User: The target is [ribosomal protein bS18]-alanine N-acetyltransferase from Gammaproteobacteria: MLTDPDFLPLRPMTEADLAAIMAIEARAFPFPWTARIFADCLKHHYSCWIYEENGVLTGYAAMMFVMDEMHLLNICIDPERQGKGLGSRLLSTLERIARAANATMCFLEVRQSNFSAIRLYLNTGFNEIGVRKGYYPALVGREDAIVMAKTLL

The starting binder is a nanobody: EVQLVESGGGLVQPGGSLRLSCAASGFTVGDVFMAWYRQAPGKGRELVAGISSFDILYYADSVKGRFTISRDNAKNTLYLQMNSLRPEDTAVYYCAALVKEGDNSPPIWHWGQGTLVTVSS

In silico complex, binder last:
């Protein structure tokens, strides 16, 4: 019953979560990760987290650390359960985990067309630092990624 | 398919220099985090130097001021310039890259086969 408005209670992801994750992932993204991709993150000991509301999986994320860099690989709040700043609160909680792991910077890639995610990242202190041409698959050709970064300290 | 091929190792006297190269294929070296790791006999693998896709440089304390990591995007090659070599630098040196195996997937570490550096009189 923690009511901290800036953060979410998270638990470690396990393979038992993958079916519920995939039910959300398939609805949330035009080119969703596969269950195998999530399983690979667990196998490689990446930092993977679950947010539940009343026992119902509502959000999840995967990130990894290299040196003092946190790389945000996937972040999602169930589209049918969005609101109350859940995306921002999830991201803030991941940043807290990253600081505890001695990260000083966060990096991410986001589709150029994902305006709502870009707005969220800008509003939480990320800045655009580059573009990776043709980074993402698309229905026609490929789509560029915006590369964004944030200093944690 | 991702391949990393190290070269430039060999026998050198203390105080000498060597330049290691890592020729990469299957990805662009400028787009990923790349690193040199080393493993001395009977020891674990340790980071020597790293370079991020944004040219942020990382060095182990034991090599700062002596080693320089760099890359040449036109040749798709990572380098390690090793100066003022010491017997403690004797190890197999590995090129490593953090590369996505397919579209819309997380990156994973890929490793070369290693090149031996021996610093001995």

Where does it sit?

Advisor: Its CDR3 loop reaches from the target's helical Ile37 and His44 to the loop bearing Tyr135 and Arg142. CDR1 and CDR2 cover the target's Val66 to Glu69 stretch, and CDR2 also meets strand residues Phe107, Ile129 and Arg132. Numbering is sequential along each chain, with no antibody scheme. All structures and binding effects here are computed rather than measured.

User: What does S53W+I56V do as a first step?

Advisor: It scores level with the start, which remains the current lead. Binder Ser53 hydrogen-bonds to target Arg132, whereas tryptophan lies against Arg132 and Val147. Shortening binder Ile56 loses its contact with target Met105. The swaps may offset each other, or both may matter little.

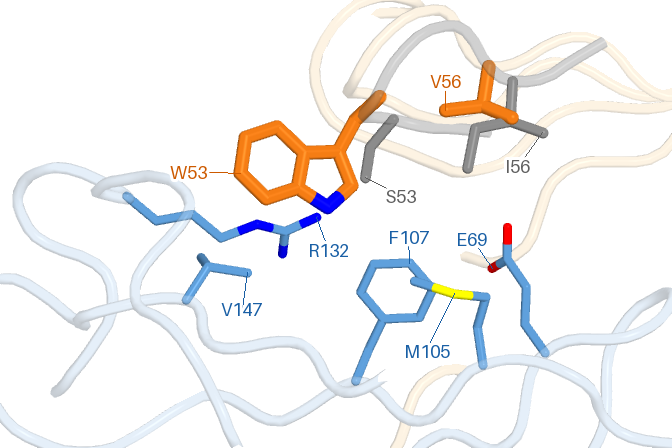
S53W+I56V near target Met105, Arg132 and Val147, with old side chains gray, new ones orange and target residues blue. Here and below, any dashes link polar atoms that lie close in one sampled model; the description keeps to bonds found in a majority of the models.

User: And S53A+F54Y?

Advisor: That is a predicted gain, and it becomes the current lead. Alanine gives up the hydrogen bond to target Arg132, while tyrosine covers target Phe107, Ile129 and Val147 just as phenylalanine does. The serine's bond seems dispensable, but the contacts don't explain the improvement.

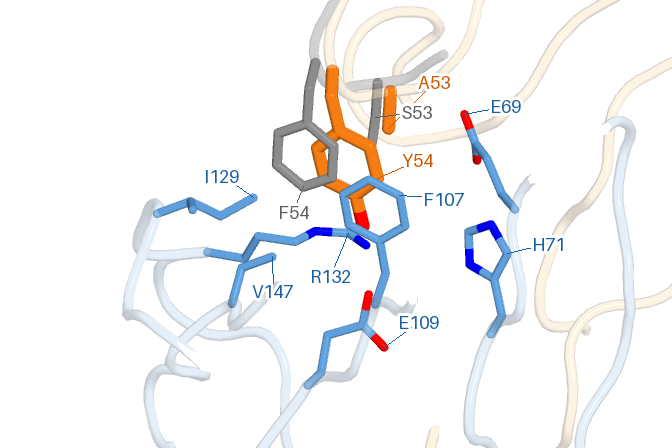
S53A+F54Y beside target Phe107, Ile129, Arg132 and Val147.

User: How does Y58R+N104L fare?

Advisor: It scores below the current lead and is dropped. Arginine replaces the tyrosine's hydrogen bonds to target Asp68 and Glu69 with a salt bridge to Asp68. Leucine touches target Phe31 and Pro137 and bonds through its backbone to Trp33, but lacks asparagine's hydrogen bond to the Phe31 backbone. Binder Asp31 also loses a salt bridge to target Arg132. Either swap could be responsible.

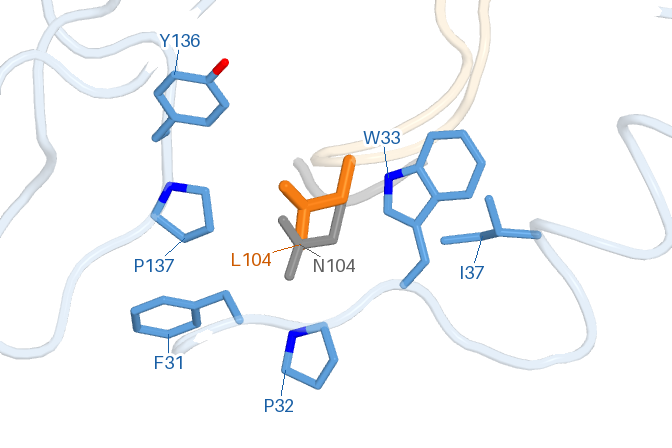
N104L among target Phe31, Trp33 and Pro137.

User: What about Y58N alone?

Advisor: A predicted loss, so binder Tyr58 stays. Asparagine still touches target Met67 but makes neither hydrogen bond to Asp68 or Glu69. It is probably too short to cover this turn as a ring does.

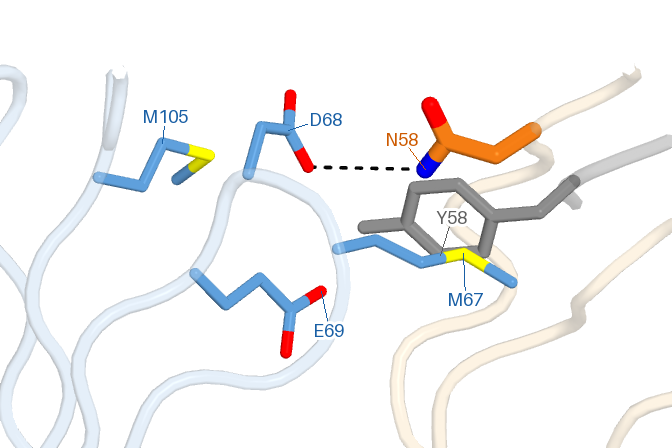
Y58N facing target Met67, Asp68 and Glu69.

User: And Y58F?

Advisor: The prediction is essentially unchanged, and the current lead stands. Without the hydroxyl, both hydrogen bonds go, yet phenylalanine rests against target Met67, Asp68 and Glu69. Taken with the asparagine result, this suggests that the ring matters more than the bonds.

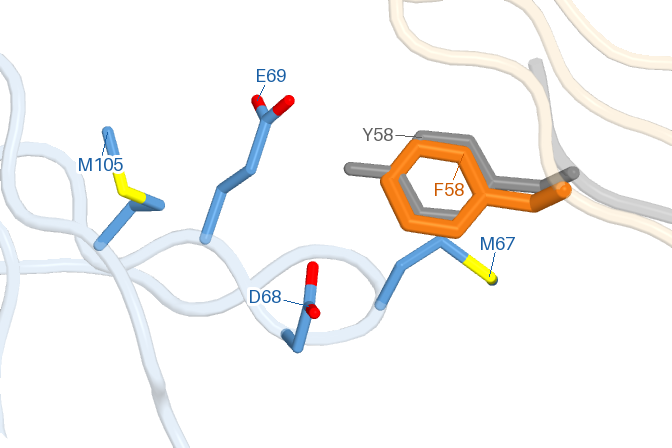
Y58F alongside target Met67, Asp68 and Glu69.

User: What comes of Y54I+N104D?

Advisor: It scores above the current lead, and both swaps carry forward. Isoleucine keeps hydrophobic contact with target Phe107 and Ile129 but leaves Val147. Binder residue 104 moves off target Phe31, and as aspartate it hydrogen-bonds to Thr34 and forms a salt bridge with Arg36. That charge pairing plausibly helps, although this step doesn't isolate it. The salt bridge from binder Asp31 to target Arg132 disappears.

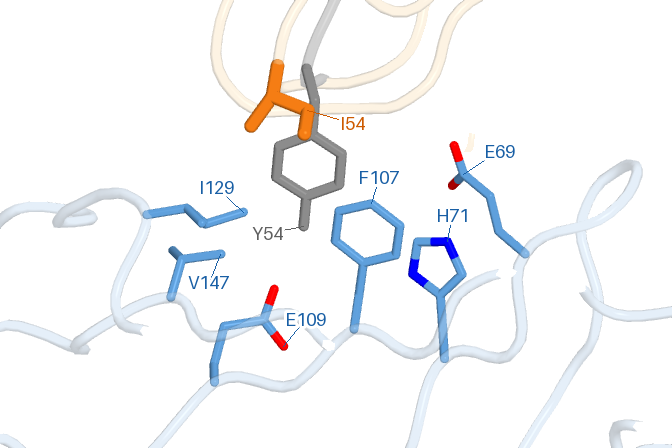
Y54I near target Phe107, Ile129 and Val147.

User: What does S105F+I108S do?

Advisor: It brings a large predicted loss and is discarded. Phenylalanine leans on target Ile37, which binder Ser105 only grazes. Serine at 108 gives up isoleucine's contact with target His44 and merely brushes Tyr46. Binder Asp104 also loses target Thr34 and Arg36, so the pair may disturb how CDR3 sits.

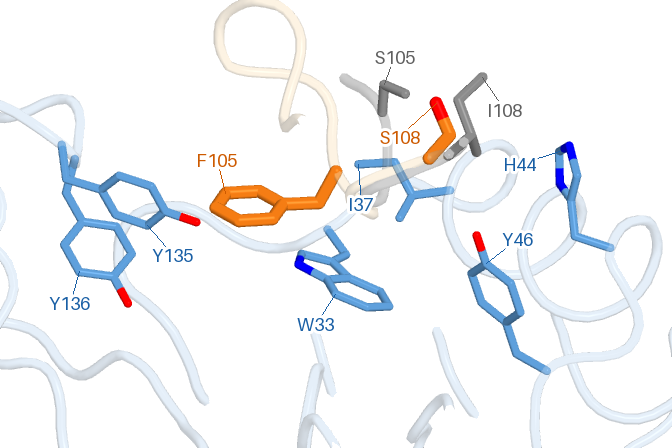
S105F+I108S by target Ile37, His44 and Tyr46.

User: And S52H?

Advisor: That scores far below the current lead, so it is not kept. Binder Ser52 lightly touches target Glu69. With histidine, the complex cannot be placed reliably, leaving no contacts to interpret. Crowding by the larger ring is only a guess.

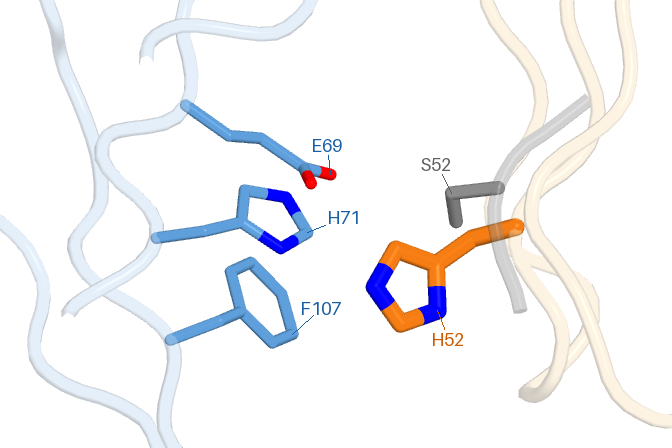
S52H with target Glu69, His71 and Phe107.

User: How about D31L?

Advisor: This swap is a predicted gain and joins the current lead. Leucine retains the backbone hydrogen bond to target Arg132 and adds packing along Ile129, Gly130, Val131 and Arg132. A nonpolar side chain seems to suit this strand better than an aspartate with no salt bridge. Binder Ala53 also reaches target Phe107, and binder Lys100 bonds to the backbone of target Tyr135.

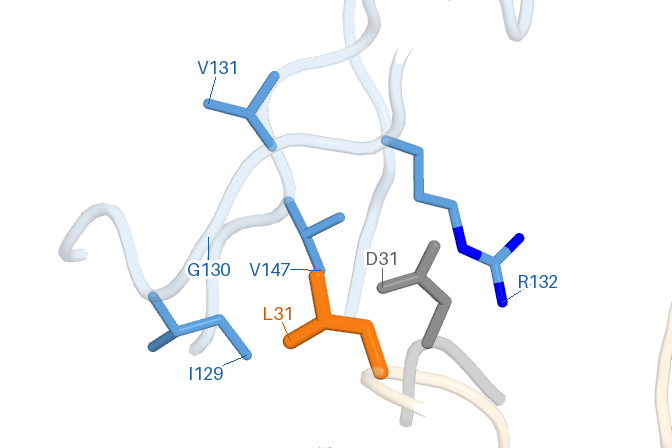
D31L along target Ile129 to Arg132, with the old binder laid onto the new pose.

User: What happens with D103W?

Advisor: The predicted loss is large, and binder Asp103 stays. Aspartate touches target Pro137 and pairs with Arg142. Tryptophan abandons that salt bridge and spreads across target Phe31 to Trp33 and Tyr135 to Pro137, while binder Lys100 loses its hold on target Tyr135. The broader packing apparently cannot replace those polar links.

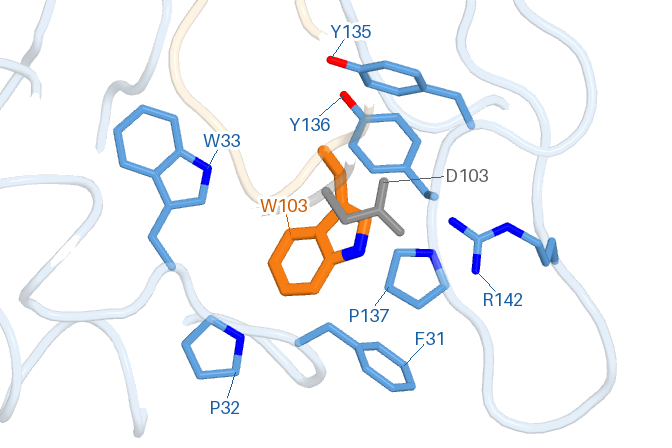
D103W amid target Trp33, Tyr135, Pro137 and Arg142, with the old binder superposed on the new pose.

User: And F33S?

Advisor: It comes out about even, leaving the current lead in place. Binder Phe33 covers target Val66, Met67 and Glu69, whereas serine hydrogen-bonds to Glu69. Packing elsewhere may compensate, as binder Ile54 and Ile56 gain target Met105 and binder Leu98 gains target Val66.

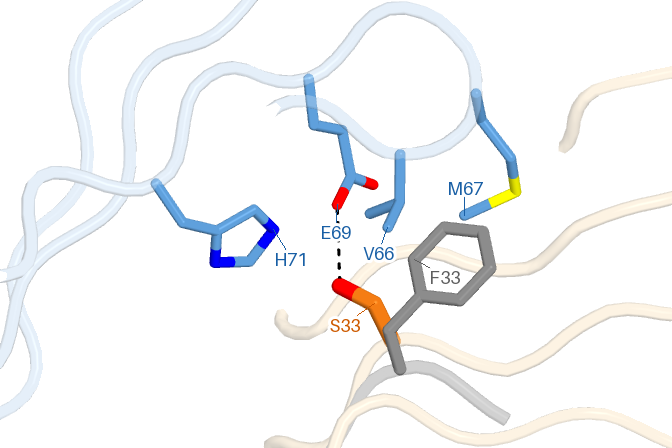
F33S next to target Val66, Met67 and Glu69.

User: What does D103L give?

Advisor: It scores far below the current lead and is set aside. Leucine preserves contact with target Pro137 but cannot form a salt bridge with Arg142. Binder Lys100 loses its bond to target Tyr135, and binder Asp104 its links to target Thr34 and Arg36. Since leucine is close to aspartate in size and tryptophan also loses, the charge probably anchors this part of CDR3.

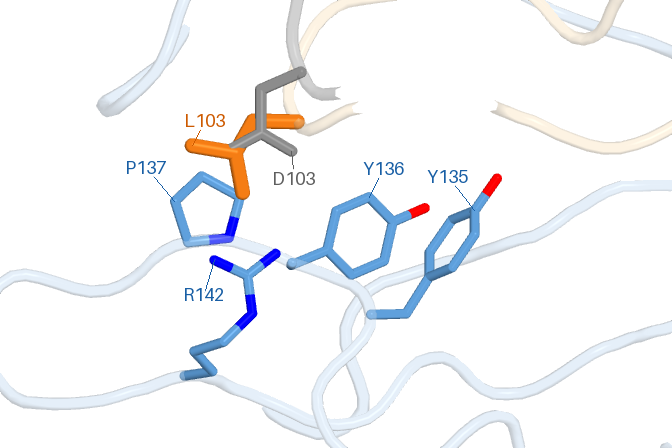
D103L near target Tyr135, Pro137 and Arg142.

User: How does L31W+S105L compare?

Advisor: It is a predicted loss, and neither swap is kept. Tryptophan lies on target Arg132 and Tyr135, leaving the Ile129 to Val131 stretch that binder Leu31 covers. Leucine at 105 only skims the target helix, much as serine does. Binder Lys100 loses target Tyr135, and binder Asp104 loses target Thr34, so the added bulk may displace useful contacts.

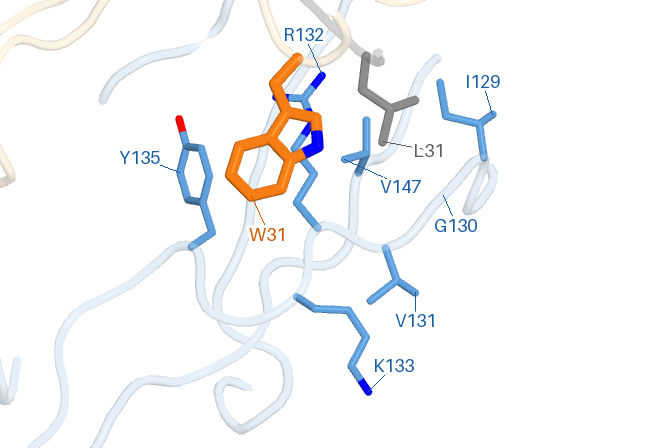
L31W beside target Ile129, Val131, Arg132 and Tyr135.

User: And Y58F+D104Y?

Advisor: This pair falls far below the current lead and is dropped. Phenylalanine touches target Met67 and Asp68 without tyrosine's hydrogen bonds. Binder Tyr104 hardly reaches target Ile37 and lacks aspartate's links to Thr34 and Arg36. Because Y58F alone is neutral on an earlier lead, D104Y is the likelier cause.

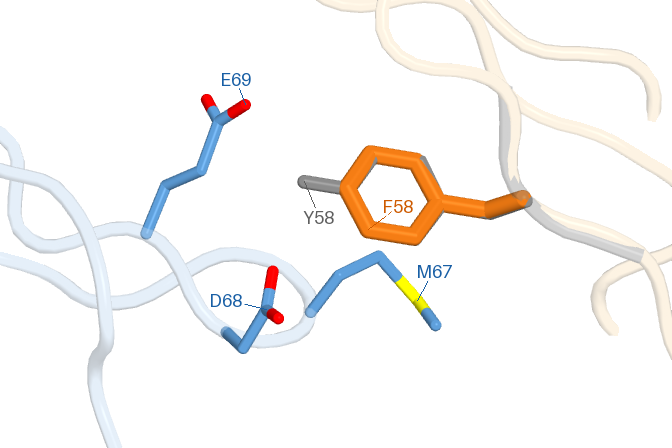
Y58F at target Met67, Asp68 and Glu69.

User: What about L31D+D104N?

Advisor: Restoring these starting residues gives a large predicted loss, so the current lead holds. Aspartate at 31 forms a salt bridge with target Arg132 but gives up packing on Ile129 to Val131. Neutral asparagine at 104 only brushes target Thr34 and Ile37, with no bridge to Arg36. Both swaps plausibly contribute.

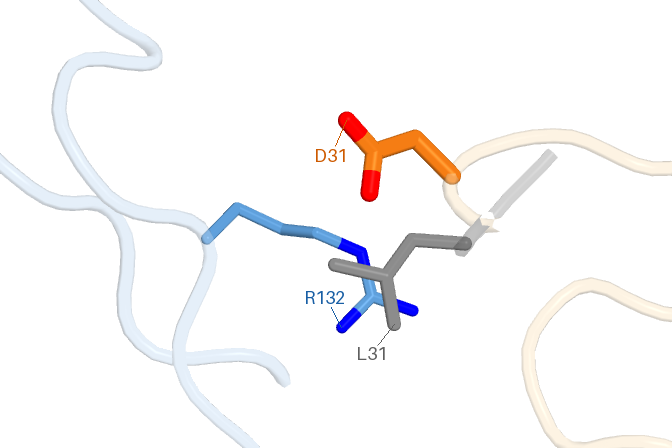
L31D by target Arg132, with the old binder overlaid on the new pose.

User: What does K100W+D104Y do?

Advisor: It scores far below the current lead and is not adopted. Tryptophan contacts target Glu109, Arg132 and Tyr135 but lacks lysine's bond to the Tyr135 backbone. Tyrosine leaves target Thr34 and Arg36 to settle among Phe31, Trp33 and Tyr135 to Pro137, and binder Ile108 loses target His44. The extra aromatic contact seems a poor trade for the charged residues, though their shares cannot be separated.

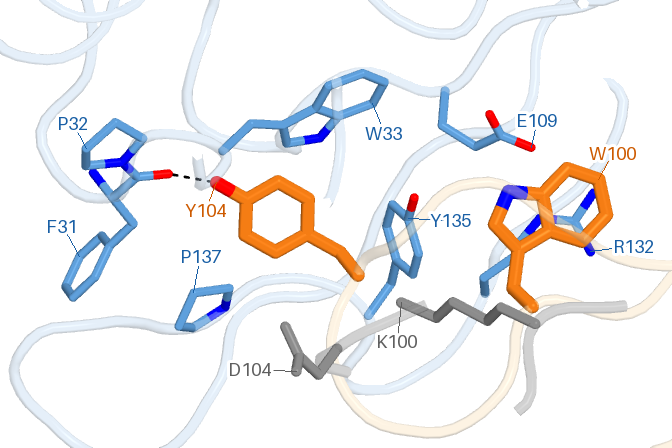
K100W+D104Y among target Phe31, Trp33, Glu109, Arg132 and Tyr135, with the old binder laid onto the new pose.

User: Which design is best overall?

Advisor: The one carrying D31L+S53A+F54I+N104D, which scores far above the start and has a confidently predicted interface: EVQLVESGGGLVQPGGSLRLSCAASGFTVGLVFMAWYRQAPGKGRELVAGISAIDILYYADSVKGRFTISRDNAKNTLYLQMNSLRPEDTAVYYCAALVKEGDDSPPIWHWGQGTLVTVSS

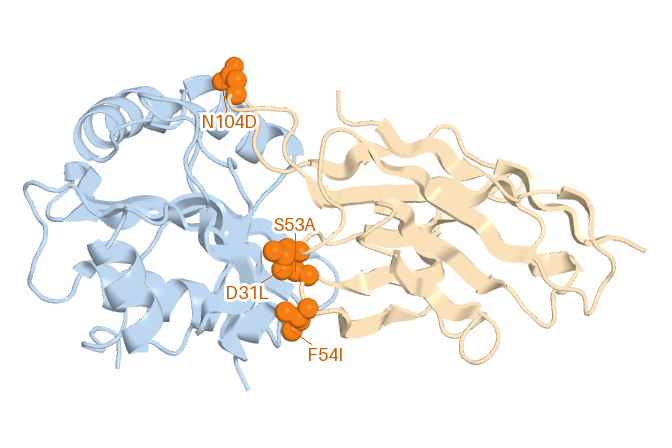
The whole final complex, with the target pale blue, the binder pale orange and side chains that differ from the start as orange spheres.

User: What does this target want from a binder?

Advisor: The predictions favor acidic side chains at binder positions 103 and 104, paired with target Arg142 and Arg36 respectively, alongside binder Lys100 on target Tyr135. On the strands they favor moderate nonpolar side chains, with binder Leu31 along target Ile129 to Arg132, and binder Ala53 and Ile54 against target Phe107. Of the retained swaps, only D31L shows its benefit in isolation.

Binder position 58 appears to need a ring against the target's Met67 turn, and either tyrosine or phenylalanine serves. Binder position 33 accepts phenylalanine or serine. Binder Leu47, Leu98, Pro106, Pro107, Ile108 and Trp109 supply further packing, though none is varied alone.

The predictions argue against hydrophobic replacements for either CDR3 aspartate, histidine at 52, asparagine at 58, and the pairs that enlarge Ser105. Added contact surface tends to accompany a predicted loss when it comes at the expense of the CDR3 salt bridges.